# Substitutions in an antibody Fv against a WXG100 family protein

The starting design was an antibody Fv set against a mostly helical, acidic surface of a WXG100 family type VII secretion target. All structures and outcomes here were computed, and none was tested by experiment.

Target: MNNTRRKAIKQTIDRFDSIRKKLEELVADVESIKSDVEDIQWEEEEYRDNMPENLQGSERYDKADNACTNLSDAVDALDDMIGALDFDFGDVTTYLEEAME

Starting design: VH: EVQLQESGPSLVKPSQTLSLTCSVTGDSSSIILWSWIRKFPGNKLEYMGYISDEENTYYHPSLKSRISITRDTSKNQYYLQLNSVTTEDTATYYCASGNPRVWGAGTTVTVSS VL: DIVLTQSPATLSVTPGDSVSLSCRASQSVSKYLHWYQQKSHESPRLLIKYATSRASGIPSRFSGSGSGTDFTLSINSVETEDFGMYFCQQSKERLLTFGGGTKLEIK

Co-folded model of the target and the binder:
């Protein structure tokens, strides 16, 4: 291994660390979106649950109930997305550092 | 964002009516439920009831015979009236938006002869 | 009525400790369990909604877990501003109910 290749590996590690930080920021943004959707879900559930009993079974109630279900499903999909973005970056950096021997 | 502030007497005699006002400031356009909650000495919380943006009311079953929640949209205020109070109604009273996500500062009411 | 039982009633810790607070429901509330913090002379503040989700502006050292009847609020590395009362609250039914609270105090 020569100094030219060691310098190139170090620069590659720095670029990789930059990508990892951008991904962490993206995950935080997705978590913020999830929280906003949960706030909307809470309001729609209040709207649905506080209709007078004579409106339960109405088209208005059924639309509100469907909206609650879709909002809950959107939250679940956002959770799945957050989980799917949980990459392990440590192996790449470790192998590159060992190559600079 | 919405801010809530309770006002009313700090001392009420037994058998009288407790009347409190919640003043609402900020953007209240999305609020559906306008609630009252109280905290007893010893930190026990009790959900008292609400009035909705469509004027539907819900009251705690134990209070239903003596509670009234009303609102005045022109003043951006809503109100608690609790009739025939006893010393057991001594508490800190809070107004809150539905499913108590935003709470007022609270007002302490003592019922004493 | 759905009864929420919080334990312990008081938890004495040193800043930097990690703690867990329990809330048990008398019947299933699914995910409709929320956590509030109330410091001395302040109004209650929503910490966790839907059992697991931090409310806006809540530090990441707070987390919630559970569903159904058994729920936990966890605080990793307690800070001096965290001392106060913690309440769980269910919204499964229109008659909202609260737990009796856990007091988190300095040892």
């Amino acid at each position: 291994m020569n100094n030219t290749r060691r310098k190139a590996i170090k620069q590659t590690i720095d670029r990789f660390d930059s990508i990892r930080k951008k991904l962490e920021e993206l995950v935080a943004d997705v978590e913020s979106i999830k929280s906003d959707v949960e706030d909307i879900q809470w309001e729609e559930e209040e709207y649905r649950d506080n209709m007078p009993e004579n409106l339960q079974g109405s088209e208005r109630y059924d639309k509100a109930d469907n909206a609650c279900t879709n909002l809950s499903d959107a939250v679940d999909a956002l959770d799945d997305m957050i989980g799917a973005l949980d990459f392990d970056f440590g192996d790449v950096t470790t192998y590159l550092e060992e190559a600079m021997e | 964002e919405v801010q809530l502030q309770e006002s009313g007497p700090s001392l009420v005699k037994p058998s009288q009516t407790l009347s409190l006002t919640c003043s609402v400031t900020g953007d209240s356009s999305s609020i559906i439920l306008w609630s009252w909650i109280r905290k007893f000495p010893g930190n026990k919380l009790e959900y008292m009831g609400y009035i909705s943006d469509e004027e539907n009311t819900y009251y705690h079953p134990s209070l239903k015979s003596r509670i009234s929640i009303t609102r005045d949209t022109s003043k951006n205020q809503y109100y608690l009236q609790l009739n025939s109070v006893t010393t057991e109604d001594t508490a800190t009273y809070y107004c809150a938006s539905g499913n108590p996500r935003v709470w007022g500062a609270g007002t302490t009411v003592t019922v004493s002869s | 009525d759905i009864v929420l039982t919080q334990s312990p009633a008081t938890l004495s810790v040193t800043p930097g400790d990690s703690v867990s607070l329990s809330c048990r429901a008398s019947q299933s509330v699914s995910k409709y369990l929320h956590w509030y913090q109330q410091k001395s002379h302040e109004s209650p503040r929503l910490l966790i909604k839907y059992a697991t989700s931090r409310a806006s502006g809540i530090p990441s050292r707070f987390s919630g877990s559970g569903s159904g009847t058994d729920f936990t609020l966890s605080i990793n590395s307690v800070e001096t501003e965290d001392f106060g009362m913690y309440f769980c609250q269910q919204s499964k039914e229109r008659l909202l109910t609260f737990g009796g609270g856990t007091k988190l105090e300095i040892k």

H: and L: mark the heavy and light chains, numbered sequentially, and unprefixed residues belong to the target.

Target Trp42 lay among H:Asn99, H:Arg101, L:His34, L:Leu46, L:Lys49 and L:Tyr50. L:Lys49 also hydrogen-bonded to Ser35 and formed a salt bridge with Asp39. Further along, heavy CDR1 and CDR2 met Glu46, Tyr47, Asn50, Pro52 and Arg60. Each mutant was compared with its parent, the best design up to that point.

## 1. H:R101Q, L:K31N, L:S53A

H:Arg101 lay against Trp42 and paired with Glu43, L:Ser53 hydrogen-bonded to Glu38, and L:Lys31 had no steady contact. The mutant scored far below the parent and could not be placed reliably. Removing positive charges probably suited this acidic surface poorly.

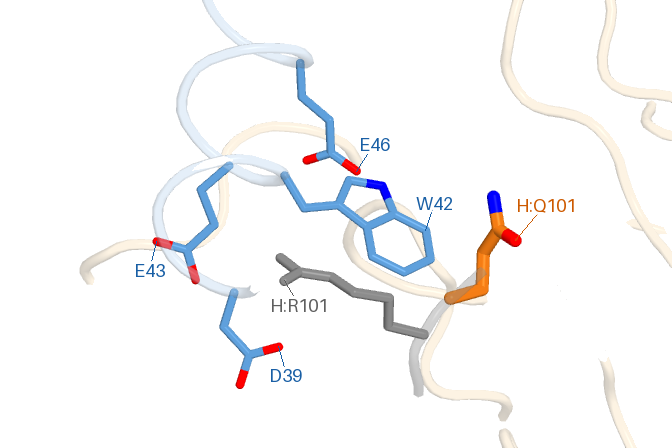
H:R101Q overlaid on the parent's pose near Trp42 and Glu43, with the old side chain gray, the new one orange and target residues blue. Only one of the repeated predictions is pictured each time, with dashes for its possible hydrogen bonds; some don't hold up in repeat predictions, and the text doesn't count them.

## 2. H:E54D, H:R101E

H:Glu54 formed a salt bridge with Arg60, and H:Arg101 with Glu43. Predicted affinity fell sharply. No dependable pose emerged, plausibly because H:Glu101 would face the target's own carboxylates.

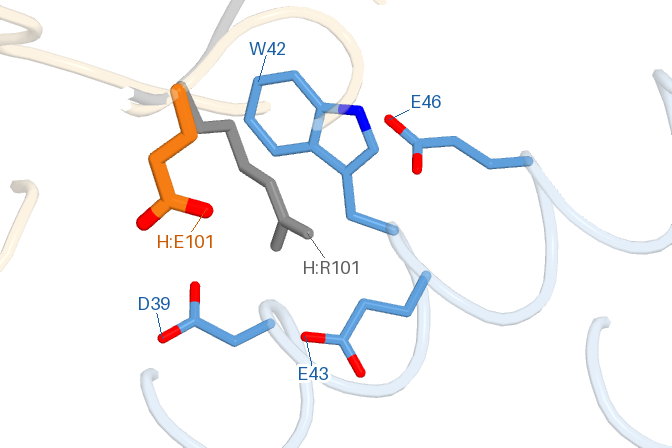
H:R101E overlaid on the parent's pose near Asp39, Trp42, Glu43 and Glu46.

## 3. H:I31L, H:L33N, H:Y50Q

H:Leu33 rested on Glu46 and Asn50, H:Tyr50 touched and hydrogen-bonded to Asn50, and H:Ile31 had no regular partner. This mutant ranked higher and became the parent. H:Asn33 kept the packing and added a hydrogen bond to Asn50, while H:Gln50 retained its own. Amides may suit this polar patch better than hydrophobic groups.

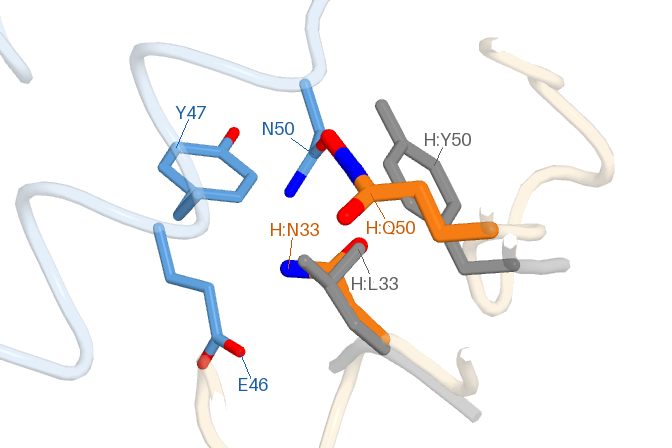
H:L33N and H:Y50Q beside Glu46, Tyr47 and Asn50.

## 4. H:D53L, H:E55G, L:L95P

None of the replaced residues consistently touched the target. The mutant scored level with the parent, which was retained. The new residues also stayed clear, and small packing gains and losses elsewhere may have offset each other.

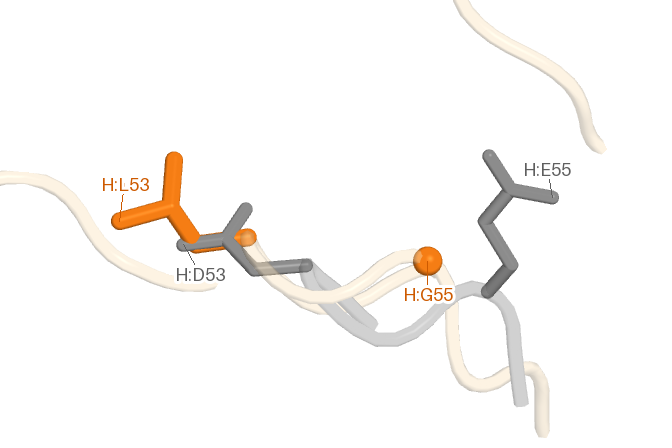
H:D53L and H:E55G, with no target residue close enough to draw.

## 5. H:I32R, H:E54D, L:L95P

H:Ile32 leaned on Glu46 and Tyr47, H:Glu54 paired with Arg60, and L:Leu95 was out of contact. Predicted affinity rose, and all three substitutions were carried forward. H:Arg32 stayed on Tyr47, formed a salt bridge with Glu44 and bonded to Glu43 through its backbone. H:Asp54 kept Arg60 and added packing on Tyr47. Better charge matching is a likely, though not isolated, cause.

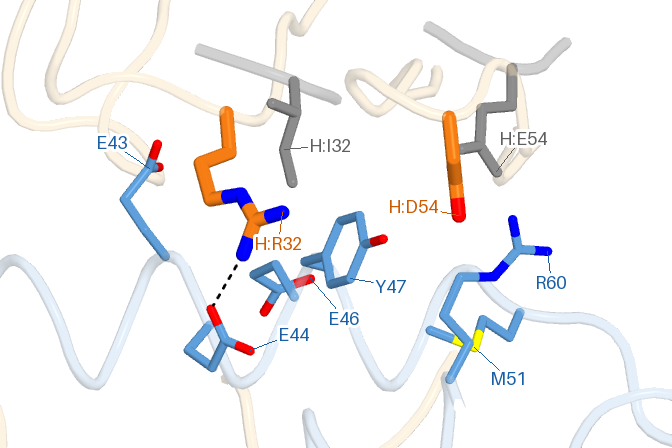
H:I32R and H:E54D near Glu43, Glu44, Tyr47 and Arg60.

## 6. H:D53L, L:S30E, L:A55V

These positions had no lasting target contacts. The mutant ranked lower. The new residues made none either, although hydrogen bonds rearranged around H:Arg32, H:Asn33 and H:Ser52. The contacts offered no clear explanation.

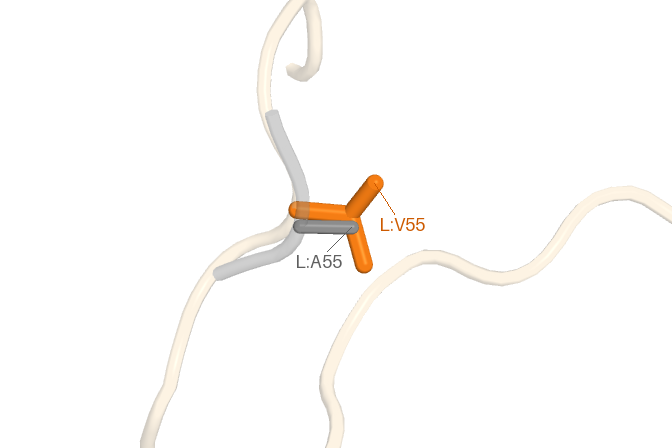
L:A55V, with no target residue within drawing range.

## 7. H:R32F, H:S52Y, L:Y50I

H:Arg32 engaged Glu43, Glu44 and Tyr47, and H:Ser52 hydrogen-bonded to Asn50. L:Tyr50 spanned Glu38, Gln41, Trp42 and Glu45, hydrogen-bonding to Glu45 and the Trp42 backbone. The combination scored below the parent. H:Phe32 lost the salt bridge, and L:Ile50 reached only Trp42. New contacts from H:Tyr52 to Glu46 and Tyr47 apparently did not compensate.

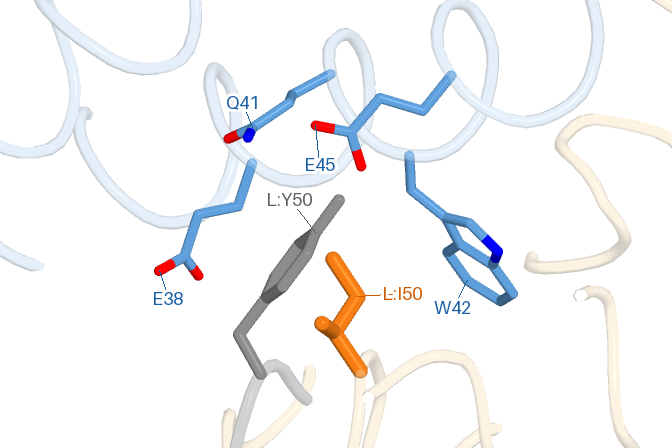
L:Y50I facing Glu38, Gln41, Trp42 and Glu45.

## 8. H:N99D, H:R101L, L:Y32W

H:Asn99 hydrogen-bonded to Glu43 and the Trp42 backbone, H:Arg101 now paired with Asp39, and L:Tyr32 grazed Glu45. The mutant ranked far lower, with no credible binding mode. Adding an acid while removing a base probably set CDR-H3 against the target's charge.

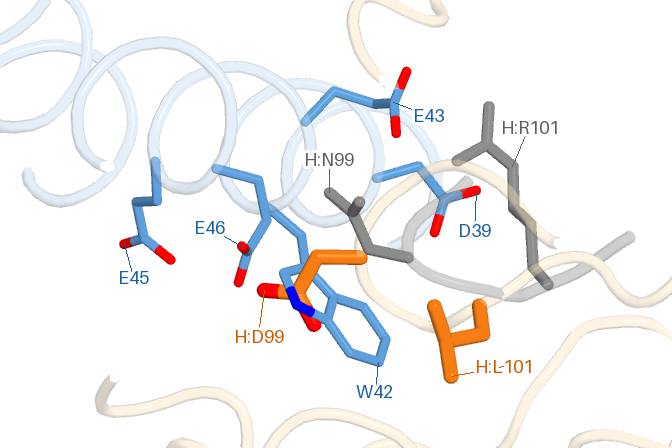
H:N99D and H:R101L overlaid on the parent's pose near Asp39, Trp42 and Glu43.

## 9. H:E55G, H:P100G

H:Glu55 had no stable contact, and H:Pro100 only brushed Trp42. The pair scored above the parent and was kept. Neither glycine held a target contact, and H:Asn99 lost its bond to the Trp42 backbone and its packing on Glu46, so contacts did not explain the gain. H:E55G had appeared in the neutral mutant 4, hinting at a role for a more flexible CDR-H3.

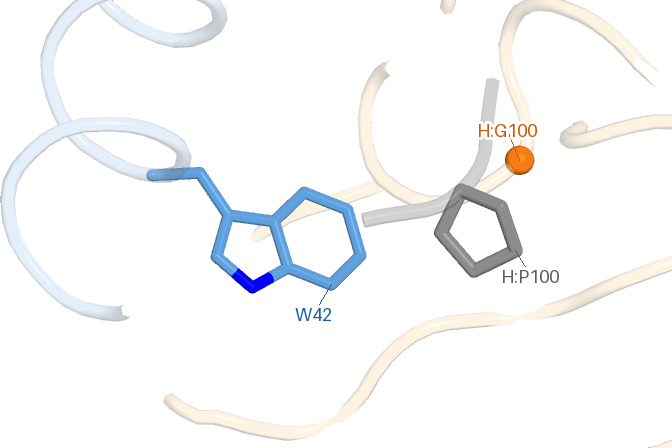
H:P100G beside Trp42.

## 10. H:D54G, H:N99D, L:R94W

H:Asp54 engaged Tyr47 and Arg60, and H:Asn99 met Trp42 and Glu43. L:Arg94 paired with Glu46, lay on Asp49 and hydrogen-bonded to Asn50. Predicted affinity fell steeply. Both salt bridges disappeared, L:Trp94 merely skimmed the surface, and H:Asp99 sat close to Asp39 and Glu43, where repulsion was likely.

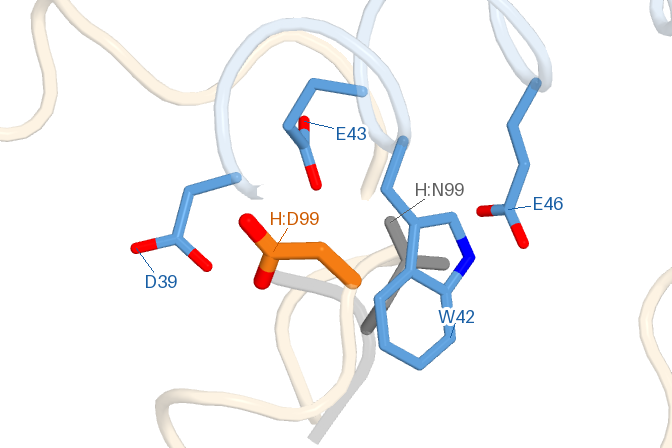
H:N99D among Asp39, Trp42, Glu43 and Glu46.

## 11. H:R101H, L:Y50Q

H:Arg101 paired with Asp39, and L:Tyr50 covered the helix from Glu38 to Glu45. This mutant scored far below the parent, and its placement was uncertain. Histidine is mostly uncharged and glutamine has no ring, so both charge pairing and broad packing may have suffered.

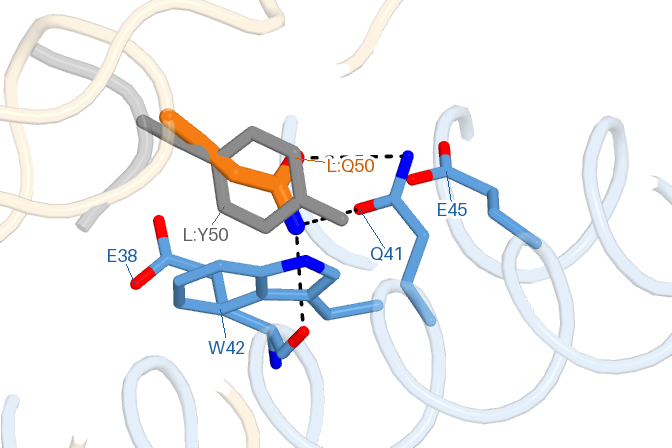
L:Y50Q beside Glu38, Gln41, Trp42 and Glu45.

## 12. H:R32L, H:G98R, L:R94L

H:Arg32 and L:Arg94 formed salt bridges with Glu44 and Glu46, respectively, while H:Gly98 lightly touched Glu43. The mutant ranked much lower and yielded no trustworthy pose. Leucines could not preserve those bridges, and H:Arg98 may have been too bulky despite its charge.

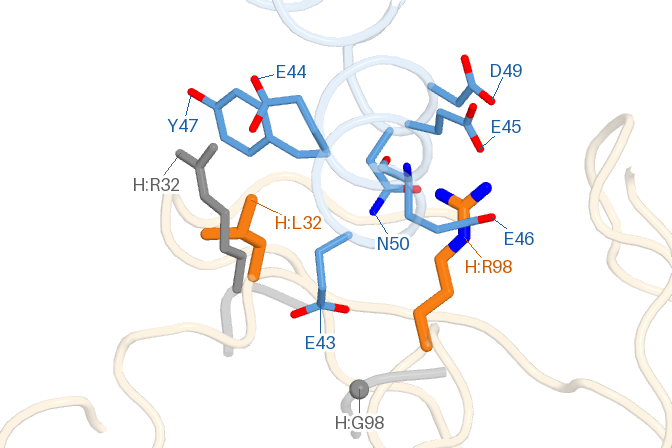
H:R32L and H:G98R overlaid on the parent's pose near Glu43, Glu44 and Tyr47.

## 13. H:G98P, L:Y32L, L:S53R

H:Gly98 and L:Tyr32 made marginal contact with Glu43 and Glu45, respectively, and L:Ser53 hydrogen-bonded to Glu38. A large fall in predicted affinity followed, leaving the pose unresolved. Proline may have distorted CDR-H3, or arginine may have crowded the serine's site.

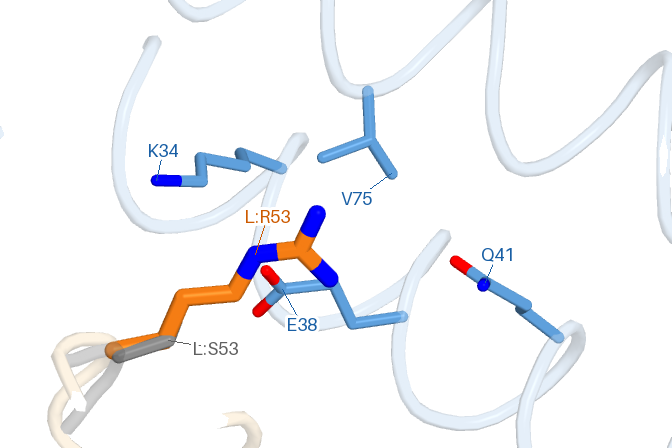
L:S53R overlaid on the parent's pose near Lys34, Glu38 and Gln41.

## 14. H:N33D, H:N56G, H:N99G

H:Asn33 and H:Asn99 hydrogen-bonded to Glu43 and rested on Glu46 and Trp42, respectively. H:Asn56 lay against Asn50 and Met51. The mutant scored well below the parent. The glycines kept only faint contacts, H:Asp33 retained just Glu46, and H:Arg32 lost its partners. Losing the amide donors to Glu43 probably loosened this region.

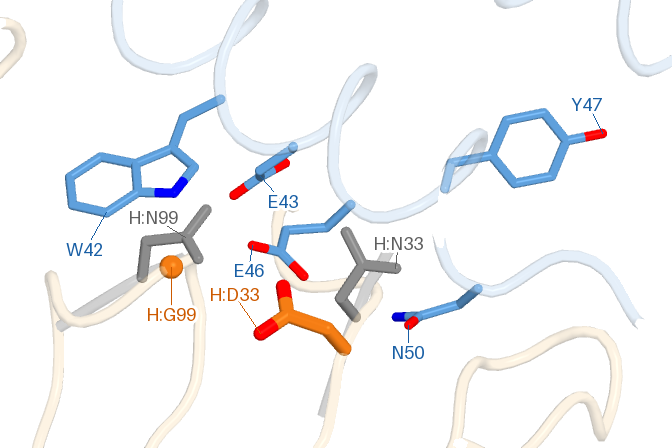
H:N33D and H:N99G near Trp42, Glu43 and Glu46.

## 15. H:R32P, H:N33L, L:S91I

H:Arg32 paired with Glu44, H:Asn33 hydrogen-bonded to Glu43, and L:Ser91 grazed Trp42 and Glu46. The mutant ranked lower. H:Pro32 packed against Glu43 and Tyr47, H:Leu33 against Glu46 and Asn50, and L:Ile91 remained marginal. Packing seemed a poor replacement for the lost polar bonds.

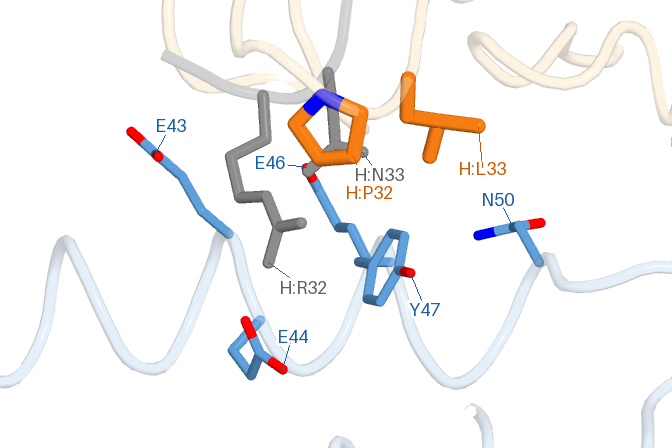
H:R32P and H:N33L near Glu43, Glu44, Tyr47 and Asn50.

## Final design and what the target favors

Mutant 9 was the best overall, carrying H:I31L, H:I32R, H:L33N, H:Y50Q, H:E54D, H:E55G, H:P100G and L:L95P. It ranked far above the starting design, with moderate confidence in its predicted interface.

Final design: VH: EVQLQESGPSLVKPSQTLSLTCSVTGDSSSLRNWSWIRKFPGNKLEYMGQISDDGNTYYHPSLKSRISITRDTSKNQYYLQLNSVTTEDTATYYCASGNGRVWGAGTTVTVSS VL: DIVLTQSPATLSVTPGDSVSLSCRASQSVSKYLHWYQQKSHESPRLLIKYATSRASGIPSRFSGSGSGTDFTLSINSVETEDFGMYFCQQSKERPLTFGGGTKLEIK

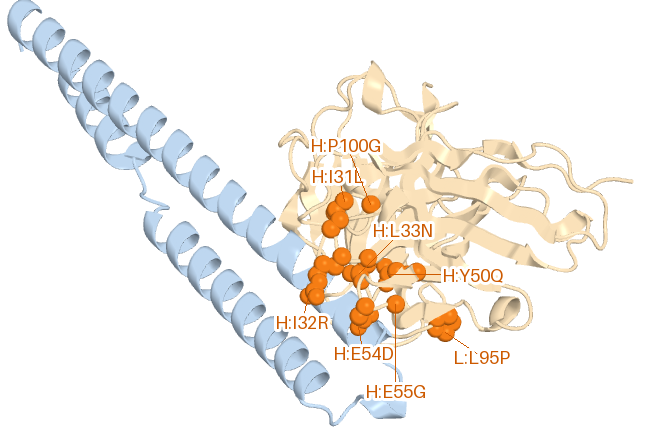
The final complex, with the target pale blue, the binder pale orange and side chains that differ from the start as orange spheres.

Because substitutions were always combined, each position's role is an inference. The predictions favored arginines at H:32, H:101 and L:94, facing Glu44, Asp39 and Glu46, and an acid at H:54 facing Arg60. They favored neutral hydrogen-bonding side chains at H:33 and H:99 for Glu43, at H:50 and H:52 for Asn50, and at L:53 for Glu38. Around Trp42 they favored the ring and hydroxyl of L:Tyr50, alongside L:His34, L:Leu46 and L:Lys49, which were never varied.

The predictions disfavored combinations that replaced those arginines, put acids at H:33, H:99 or H:101, or traded polar bonds for hydrophobic packing. Mutants altering H:Gly98 or L:Tyr32 also fared poorly, so even lightly touching positions called for caution.